The target was an N-acetyltransferase from Paenibacillus.

Target sequence: MIETSRCKLLHVAENDYEDVIQLFVNEQVRQYLGGTIENEIVLKKKFEDILNRSKNGSHFWVIRTIDNHDFIGLVSLDTYHDNTNTEVSYEILPQWWGLGYATEVIGALTDYAFDELRLDMLFAETQTANTRSCKLLERIGMTLIDRLHRFGAEQSVYCLKREDRNNTCI

Starting binder sequence: SQDDREIDELFTAIVSADEYKLPALQRILSALRAGEITKQQAKKLLRALLRRARNGDYSGPFDMAEELRK

Predicted complex (target, then binder):
């Protein structure tokens, strides 16, 4: 169980379907992820894929407020494209943007990754054009280490090593 | 049936391979459900989309009519 001052991170479960698909149908959330997913069969299959990955060594959490149990978004630790390192990913509903939730949650997830999972480093990859995401990653202390072309666009690759960790929540 | 099993296998593979191809996947499945394409046409389109996903092919929008003419 991961908990922050305002949020709790709960492992994704089958009953999270209706909440999680709000991310997939949202144009702003999907702007840099290839577009919205609206077909019910595709939505179900995508959610099943998340559940299957979560059972097979990856970690997926729903983010909820502590007081009202409101759904904020989804965060994950999953295998990065190099098949060796771990990538952190996050998707947050737009009504929760600009309130510090992403920084708060990802900071706590970074601590979990280094302290509980004993990882040596974390990766993140986002489209270079996604300036909100790039600034967030820099704010939590990650360093830009590469740019490359993937998924039809330039991607910025960020890394945080355990020894370079800044404890932004404390 | 065999066709349904193969369609589901191709569907699952695309979902796992490339999140950025899911909108095109939606169009194929919607066309099949509406009876606008046959199961054989759907398999042909799904195989083409899976190839693009595995090859990282973003050269242009996925055009179902063009793919079916190949």
């Amino acid at each position: 169980m991961i908990e922050t001052s305002r949020c709790k991170l709960l492992h994704v479960a089958e009953n999270d379907y209706e909440d999680v698909i709000q991310l997939f149908v949202n144009e702003q959330v999907r702007q840099y992820l290839g577009g919205t997913i609206e077909n019910e069969i595709v939505l179900k299959k995508k959610f099943e894929d998340i559940l299957n990955r979560s059972k097979n060594g990856s970690h997926f959490w729903v983010i909820r407020t502590i007081d009202n149990h409101d759904f904020i978004g989804l965060v994950s630790l999953d295998t990065y494209h190099d098949n060796t390192n771990t990538e952190v990913s996050y998707e947050i509903l737009p009504q929760w943007w600009g309130l510090g939730y992403a920084t708060e949650v990802i900071g706590a997830l970074t601590d979990y990754a280094f302290d509980e999972l004993r990882l040596d480093m974390l990766f993140a990859e986002t489209q270079t054009a996604n300036t909100r995401s790039c600034k967030l990653l820099e704010r939590i202390g990650m360093t830009l280490i590469d740019r490359l072309h993937r998924f039809g666009a330039e991607q910025s690759v960020y890394c945080l090593k355990r020894e370079d960790r800044n404890n932004t929540c404390i | 049936s065999q066709d349904d099993r193969e369609i589901d296998e191709l569907f699952t593979a695309i979902v796992s391979a490339d999140e950025y191809k899911l909108p095109a996947l939606q169009r194929i499945l919607s066309a099949l459900r509406a009876g606008e394409i046959t199961k054989q046409q759907a398999k042909k389109l799904l195989r083409a989309l899976l190839r693009r996903a595995r090859n990282g092919d973003y050269s242009g929008p996925f055009d179902m009519a063009e793919e079916l003419r190949k």

All structures here were predicted, and every binding outcome was computed from them rather than measured.

## Variant 1: L29V

The likely effect of L29V, in the binder's second helix, was much stronger predicted binding. Leucine had only grazed target V42, whereas valine packed against target I41, although binder L22 lost its contact with V42. The shorter, branched side chain probably fitted this hydrophobic patch better. This variant became the current lead.

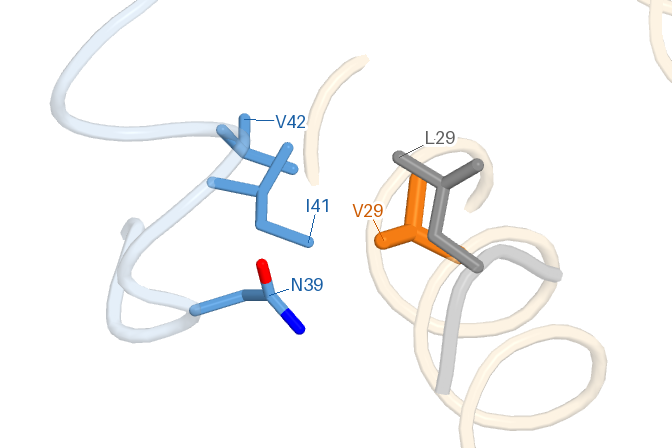
L29V beside target N39, I41 and V42, with the old side chain gray, the new one orange and target residues blue. Each close-up shows one of several predicted models, with close polar atoms joined by dashes; the description keeps to bonds found in a majority of the models.

## Variant 2: Y20S

Relative to the current lead, Y20S was predicted to reduce binding sharply. From helix 2, the tyrosine had hydrogen-bonded to the backbone of target Y32 and rested against Y32, L33, G34 and F151. The serine variant could not be placed reliably, plausibly because serine has a hydroxyl but neither the reach nor the packing surface of the ring.

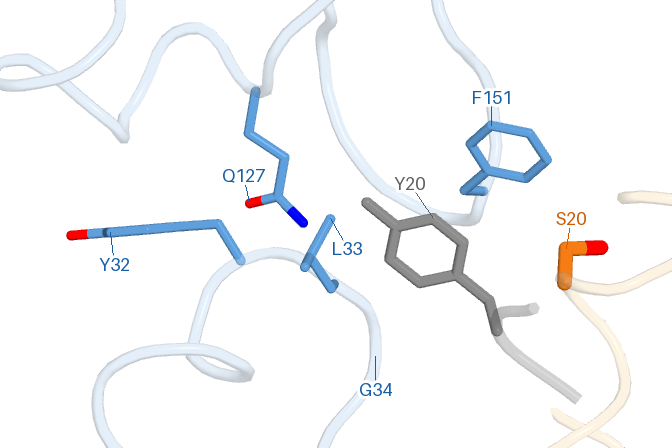
Y20S with target Y32, L33, G34, Q127 and F151.

## Variant 3: P23L

With P23L swapped into helix 2, the design ended up a much weaker binder in the model. Proline had touched target G35, and leucine reached G34 as well. Elsewhere, binder I14, L22 and L25 gained contacts with target K45 or K46, while binder D8 lost its salt bridge and V15 its packing on these lysines. Extra bulk against the glycine loop may have shifted the binder.

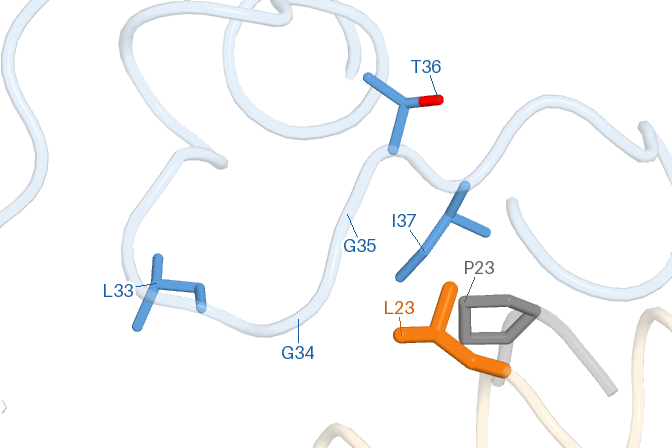
P23L against the target loop from L33 to I37.

## Variant 4: S16P

The expected effect of S16P, in helix 1, was much weaker binding. Serine's backbone hydrogen bond with target R53 disappeared, and proline only brushed target D49 and R53. Proline restricts the backbone and lacks an amide hydrogen, so it may have distorted this end of the helix.

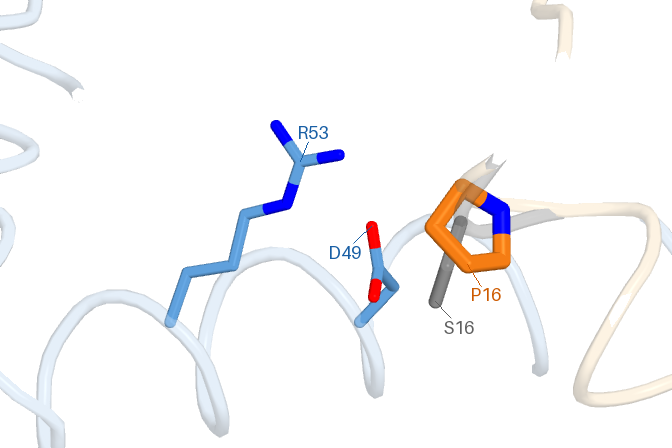
S16P near target D49 and R53.

## Variant 5: D18Y

What D18Y did to predicted binding was reduce it. Aspartate, in the loop between the binder's first two helices, had lain against target F151, while tyrosine found no stable partner. Binder Y58 also lost target G152, though binder L22 gained target K46. The larger ring may have fitted this turn poorly.

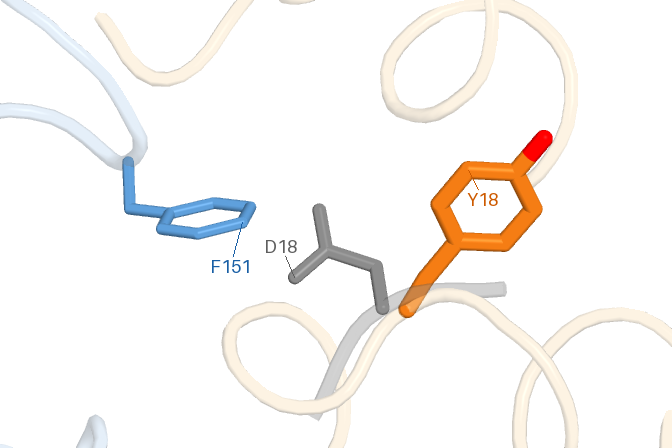
D18Y beside target F151.

## Variant 6: S16P and E19D

Swapping in S16P and E19D gave a weaker predicted binder. Proline again lost the hydrogen bond with target R53. In helix 2, D19 kept glutamate's salt bridges to target R30 and K46 without lying close to the negative charge of target E91. The setback was smaller than for S16P alone, perhaps because less repulsion helped in the proline background.

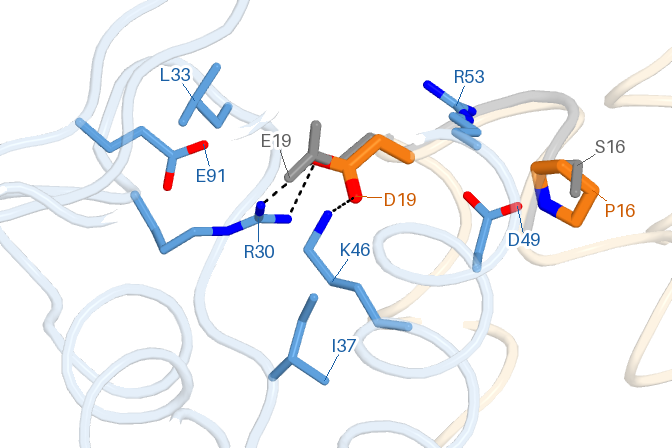
E19D and S16P with target R30, K46, D49, R53 and E91.

## Variant 7: F11I

The computed effect of F11I, in helix 1, was much stronger binding. Phenylalanine had covered target I41, V42 and K45. Isoleucine touched only K45, but binder L22 regained target V42. A smaller hydrophobic residue may have let the helices settle better, although the contacts alone did not explain so large a gain. The current lead now carried L29V and F11I.

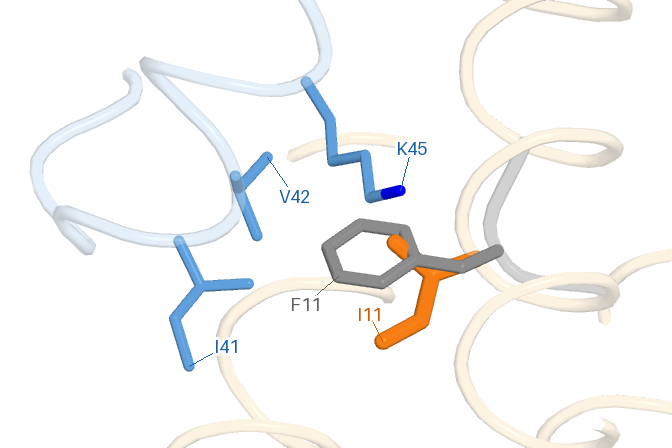
F11I facing target I41, V42 and K45.

## Variant 8: S16N and V29A

Compared with the current lead, S16N with V29A greatly reduced modelled binding. N16 preserved the backbone hydrogen bond with target R53. Valine had packed against target I41 and V42, whereas alanine scarcely reached N39 and V42. Lost hydrophobic packing seemed the likelier cause, but the mutations were not separated.

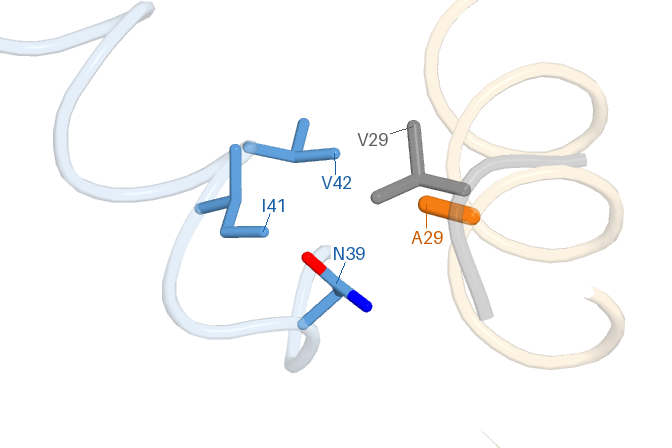
V29A with target N39, I41 and V42.

## Variant 9: Q26S

With Q26S in helix 2, the design was predicted to bind much like the current lead. Glutamine had hydrogen-bonded to the backbone of target T36, E38 and N39 and packed against I37, N39 and V42. Serine kept only the bond to E38. New contacts from binder S16, E19 and L22 to target D49, R30 and K46, respectively, may have compensated. The lead was unchanged.

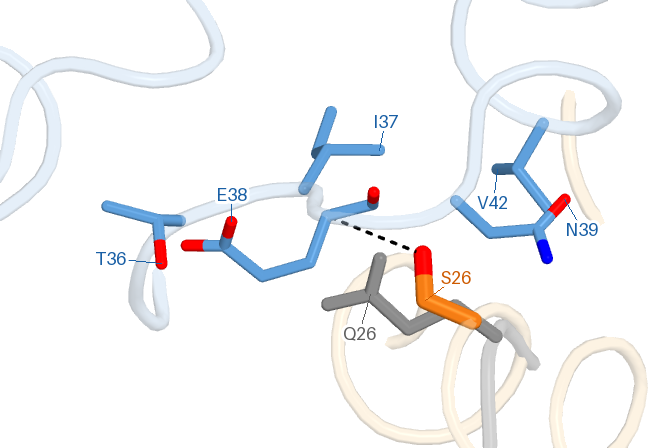
Q26S beside target T36, I37, E38, N39 and V42.

## Variant 10: I11Q

The likely effect of I11Q was weaker predicted binding. Both side chains lay against target K45, so the contacts offered no clear explanation. Polar glutamine may simply have been a poorer partner for the hydrocarbon stem of that lysine.

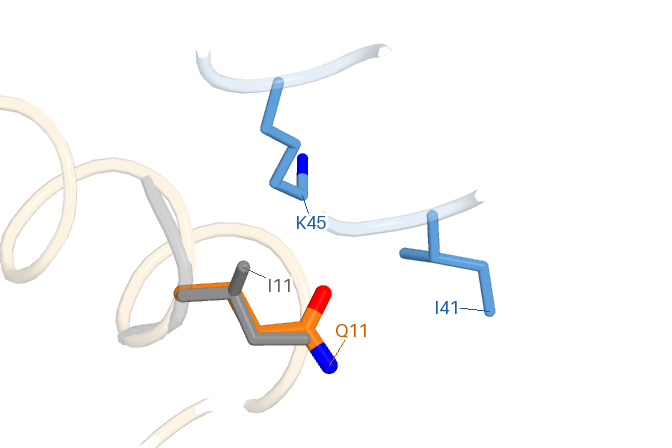
I11Q near target I41 and K45.

## Variant 11: D8Y and Y58N

What D8Y and Y58N together did to computed binding was reduce it greatly. In helix 1, Y8 replaced the salt bridge to target K45 with a hydrogen bond and packing. In a binder loop, N58 kept target F151 but lost G152. Binder S16 gained a hydrogen bond to target D49. Losing the charge pair, the aromatic cover or both could have accounted for the drop.

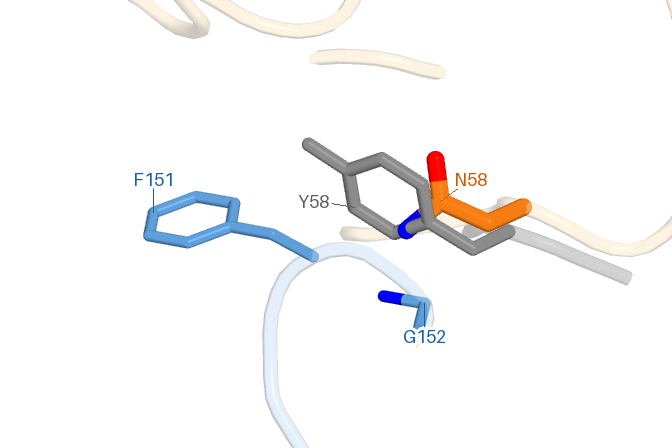
Y58N beside target F151 and G152.

## Variant 12: S16Y and Q26W

Swapping in S16Y and Q26W left a far weaker predicted binder. Y16 kept the backbone bond with target R53 and added packing there. W26 lay along the target loop but lost glutamine's backbone hydrogen bonds to E38 and N39, and binder L22 came away from target V42. Either large ring may have crowded the interface.

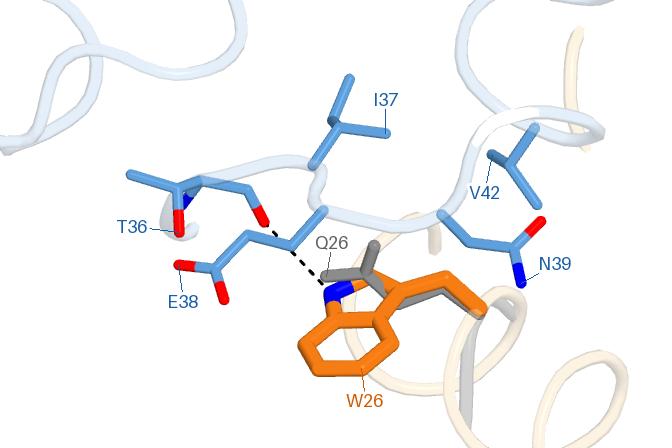
Q26W with target T36 to N39 and V42.

## Variant 13: L22F and Q26E

The expected effect of L22F with Q26E, both in helix 2, was weaker binding. F22 added target K46 to leucine's contacts with I37 and V42, while E26 lost the backbone bond to target T36. Binder S16 gained a bond to target D49, but binder E19 and P23 stopped packing against target R30 and G35, respectively. Added bulk or the loss of glutamine's amide donor could have been responsible.

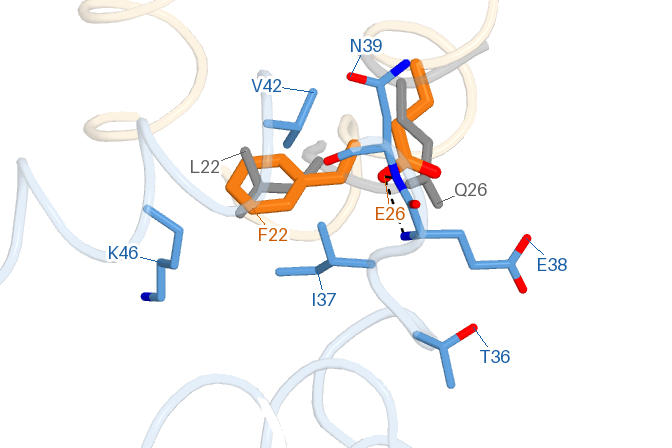
Q26E and L22F with target T36 to N39, V42 and K46.

## Variant 14: P23S and Q26R

Relative to the current lead, P23S with Q26R cut predicted binding severely. Proline had sat against target G34 and G35, and glutamine had bonded to the adjoining backbone. No dependable binding arrangement emerged for the variant, so its contacts were unknown and neither mutation could be singled out.

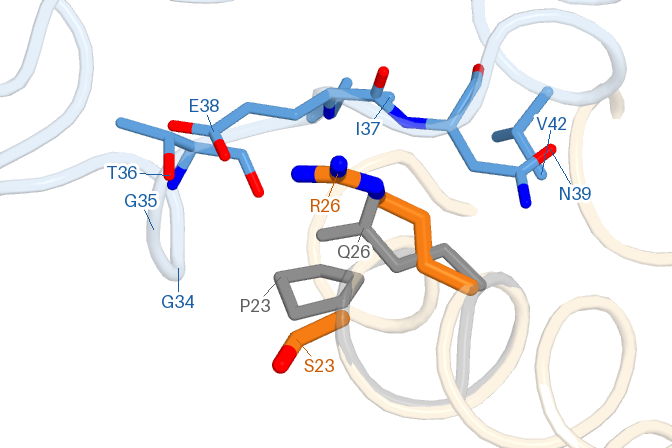
Q26R and P23S laid onto the earlier design's pose, with target G34 to N39 and V42.

## Variant 15: Q26S and R33Q

With Q26S and R33Q swapped into helix 2, the design ended up a stronger predicted binder. S26 gave up glutamine's backbone bonds and simply rested against target N39. Binder position 33 traded packing on target I41 for a hydrogen bond to N39, and binder S16 and L22 gained target D49 and K46, respectively. Because Q26S alone had been neutral, R33Q probably supplied the gain, at least alongside S26. Both mutations joined the current lead.

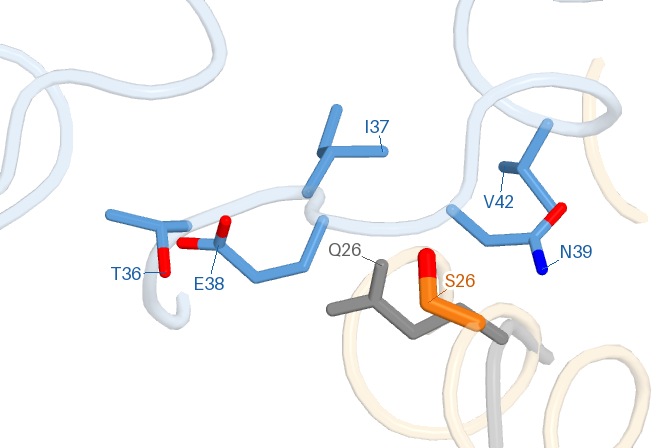
Q26S near target T36 to N39 and V42.

## Variant 16: D8E

D8E was expected to make binding neither stronger nor weaker. Glutamate kept the salt bridge to target K45 and added packing, while binder T12 lost its hydrogen bond to that lysine. Charge appeared to matter more than length, and the lead kept D8.

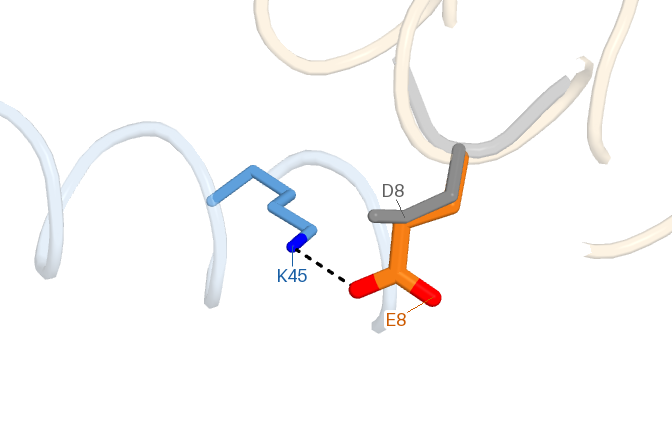
D8E beside target K45.

## Variant 17: S16E and Q33E

What S16E and Q33E did to modelled binding was essentially nothing. E16 retained the backbone bond with target R53 but replaced serine's hydrogen bond to target D49 with a close approach of like charges. E33 still bonded to target N39, and binder V15 lost target K46. The surviving hydrogen bonds may have been enough. Neither mutation was carried forward.

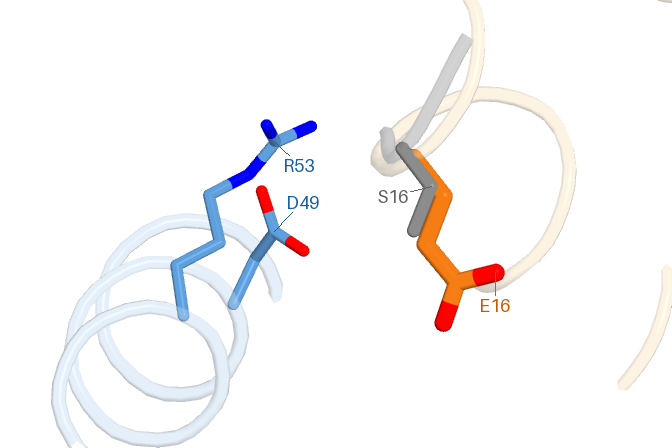
S16E with target D49 and R53.

## Variant 18: E19D

With E19D swapped in, predicted binding stayed about level with the current lead. Aspartate kept the salt bridges to target R30 and K46 and the backbone bond with R30. It avoided target E91 but lost packing against R30, changes that may have cancelled out. The lead kept E19.

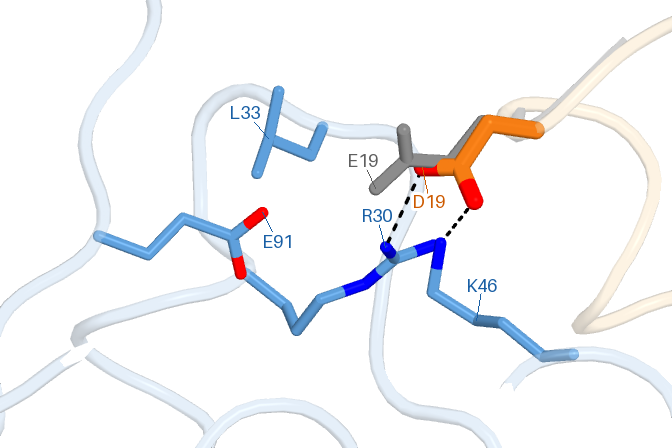
E19D among target R30, L33, K46 and E91.

## Overall best and target preferences

Variant 15, carrying F11I, Q26S, L29V and R33Q, ranked highest. Its interface was modelled with confidence, and its predicted binding was far stronger than that of the starting design.

Final binder sequence: SQDDREIDELITAIVSADEYKLPALSRIVSALQAGEITKQQAKKLLRALLRRARNGDYSGPFDMAEELRK

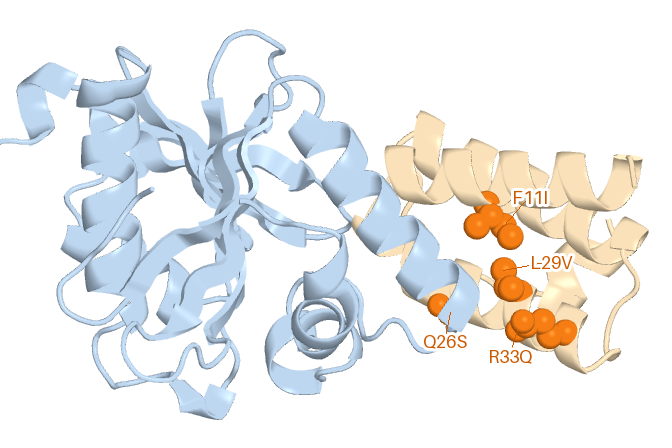
The final complex, with the target pale blue, the binder pale orange and side chains that differ from the start as orange spheres.

The predictions favored compact, branched hydrophobic residues at binder positions 11 and 29, facing the target helix bearing I41, V42 and K45, with binder V15, L22 and L25 packing alongside. Fit seemed to count for more than size: isoleucine outranked phenylalanine and glutamine at 11, and valine outranked leucine at 29. Against the target loops around G34 and F151, they favored keeping binder Y20, P23 and D18, and possibly Y58, which was changed only in a pair.

Among polar contacts, the favored designs had an acidic residue of either length at binder position 8, for target K45, and at 19, for target R30 and K46. They also had a hydrogen-bonding partner for target N39 at position 33, and a residue at 16 that preserved the backbone bond with target R53. Serine sufficed at 26.

The predictions argued against proline at binder position 16, tyrosine at 18, serine at 20 and leucine at 23. Alanine at 29, tyrosine at 8 or 16, phenylalanine at 22, and bulky or charged residues at 26 also fared poorly, though each was seen only alongside another mutation.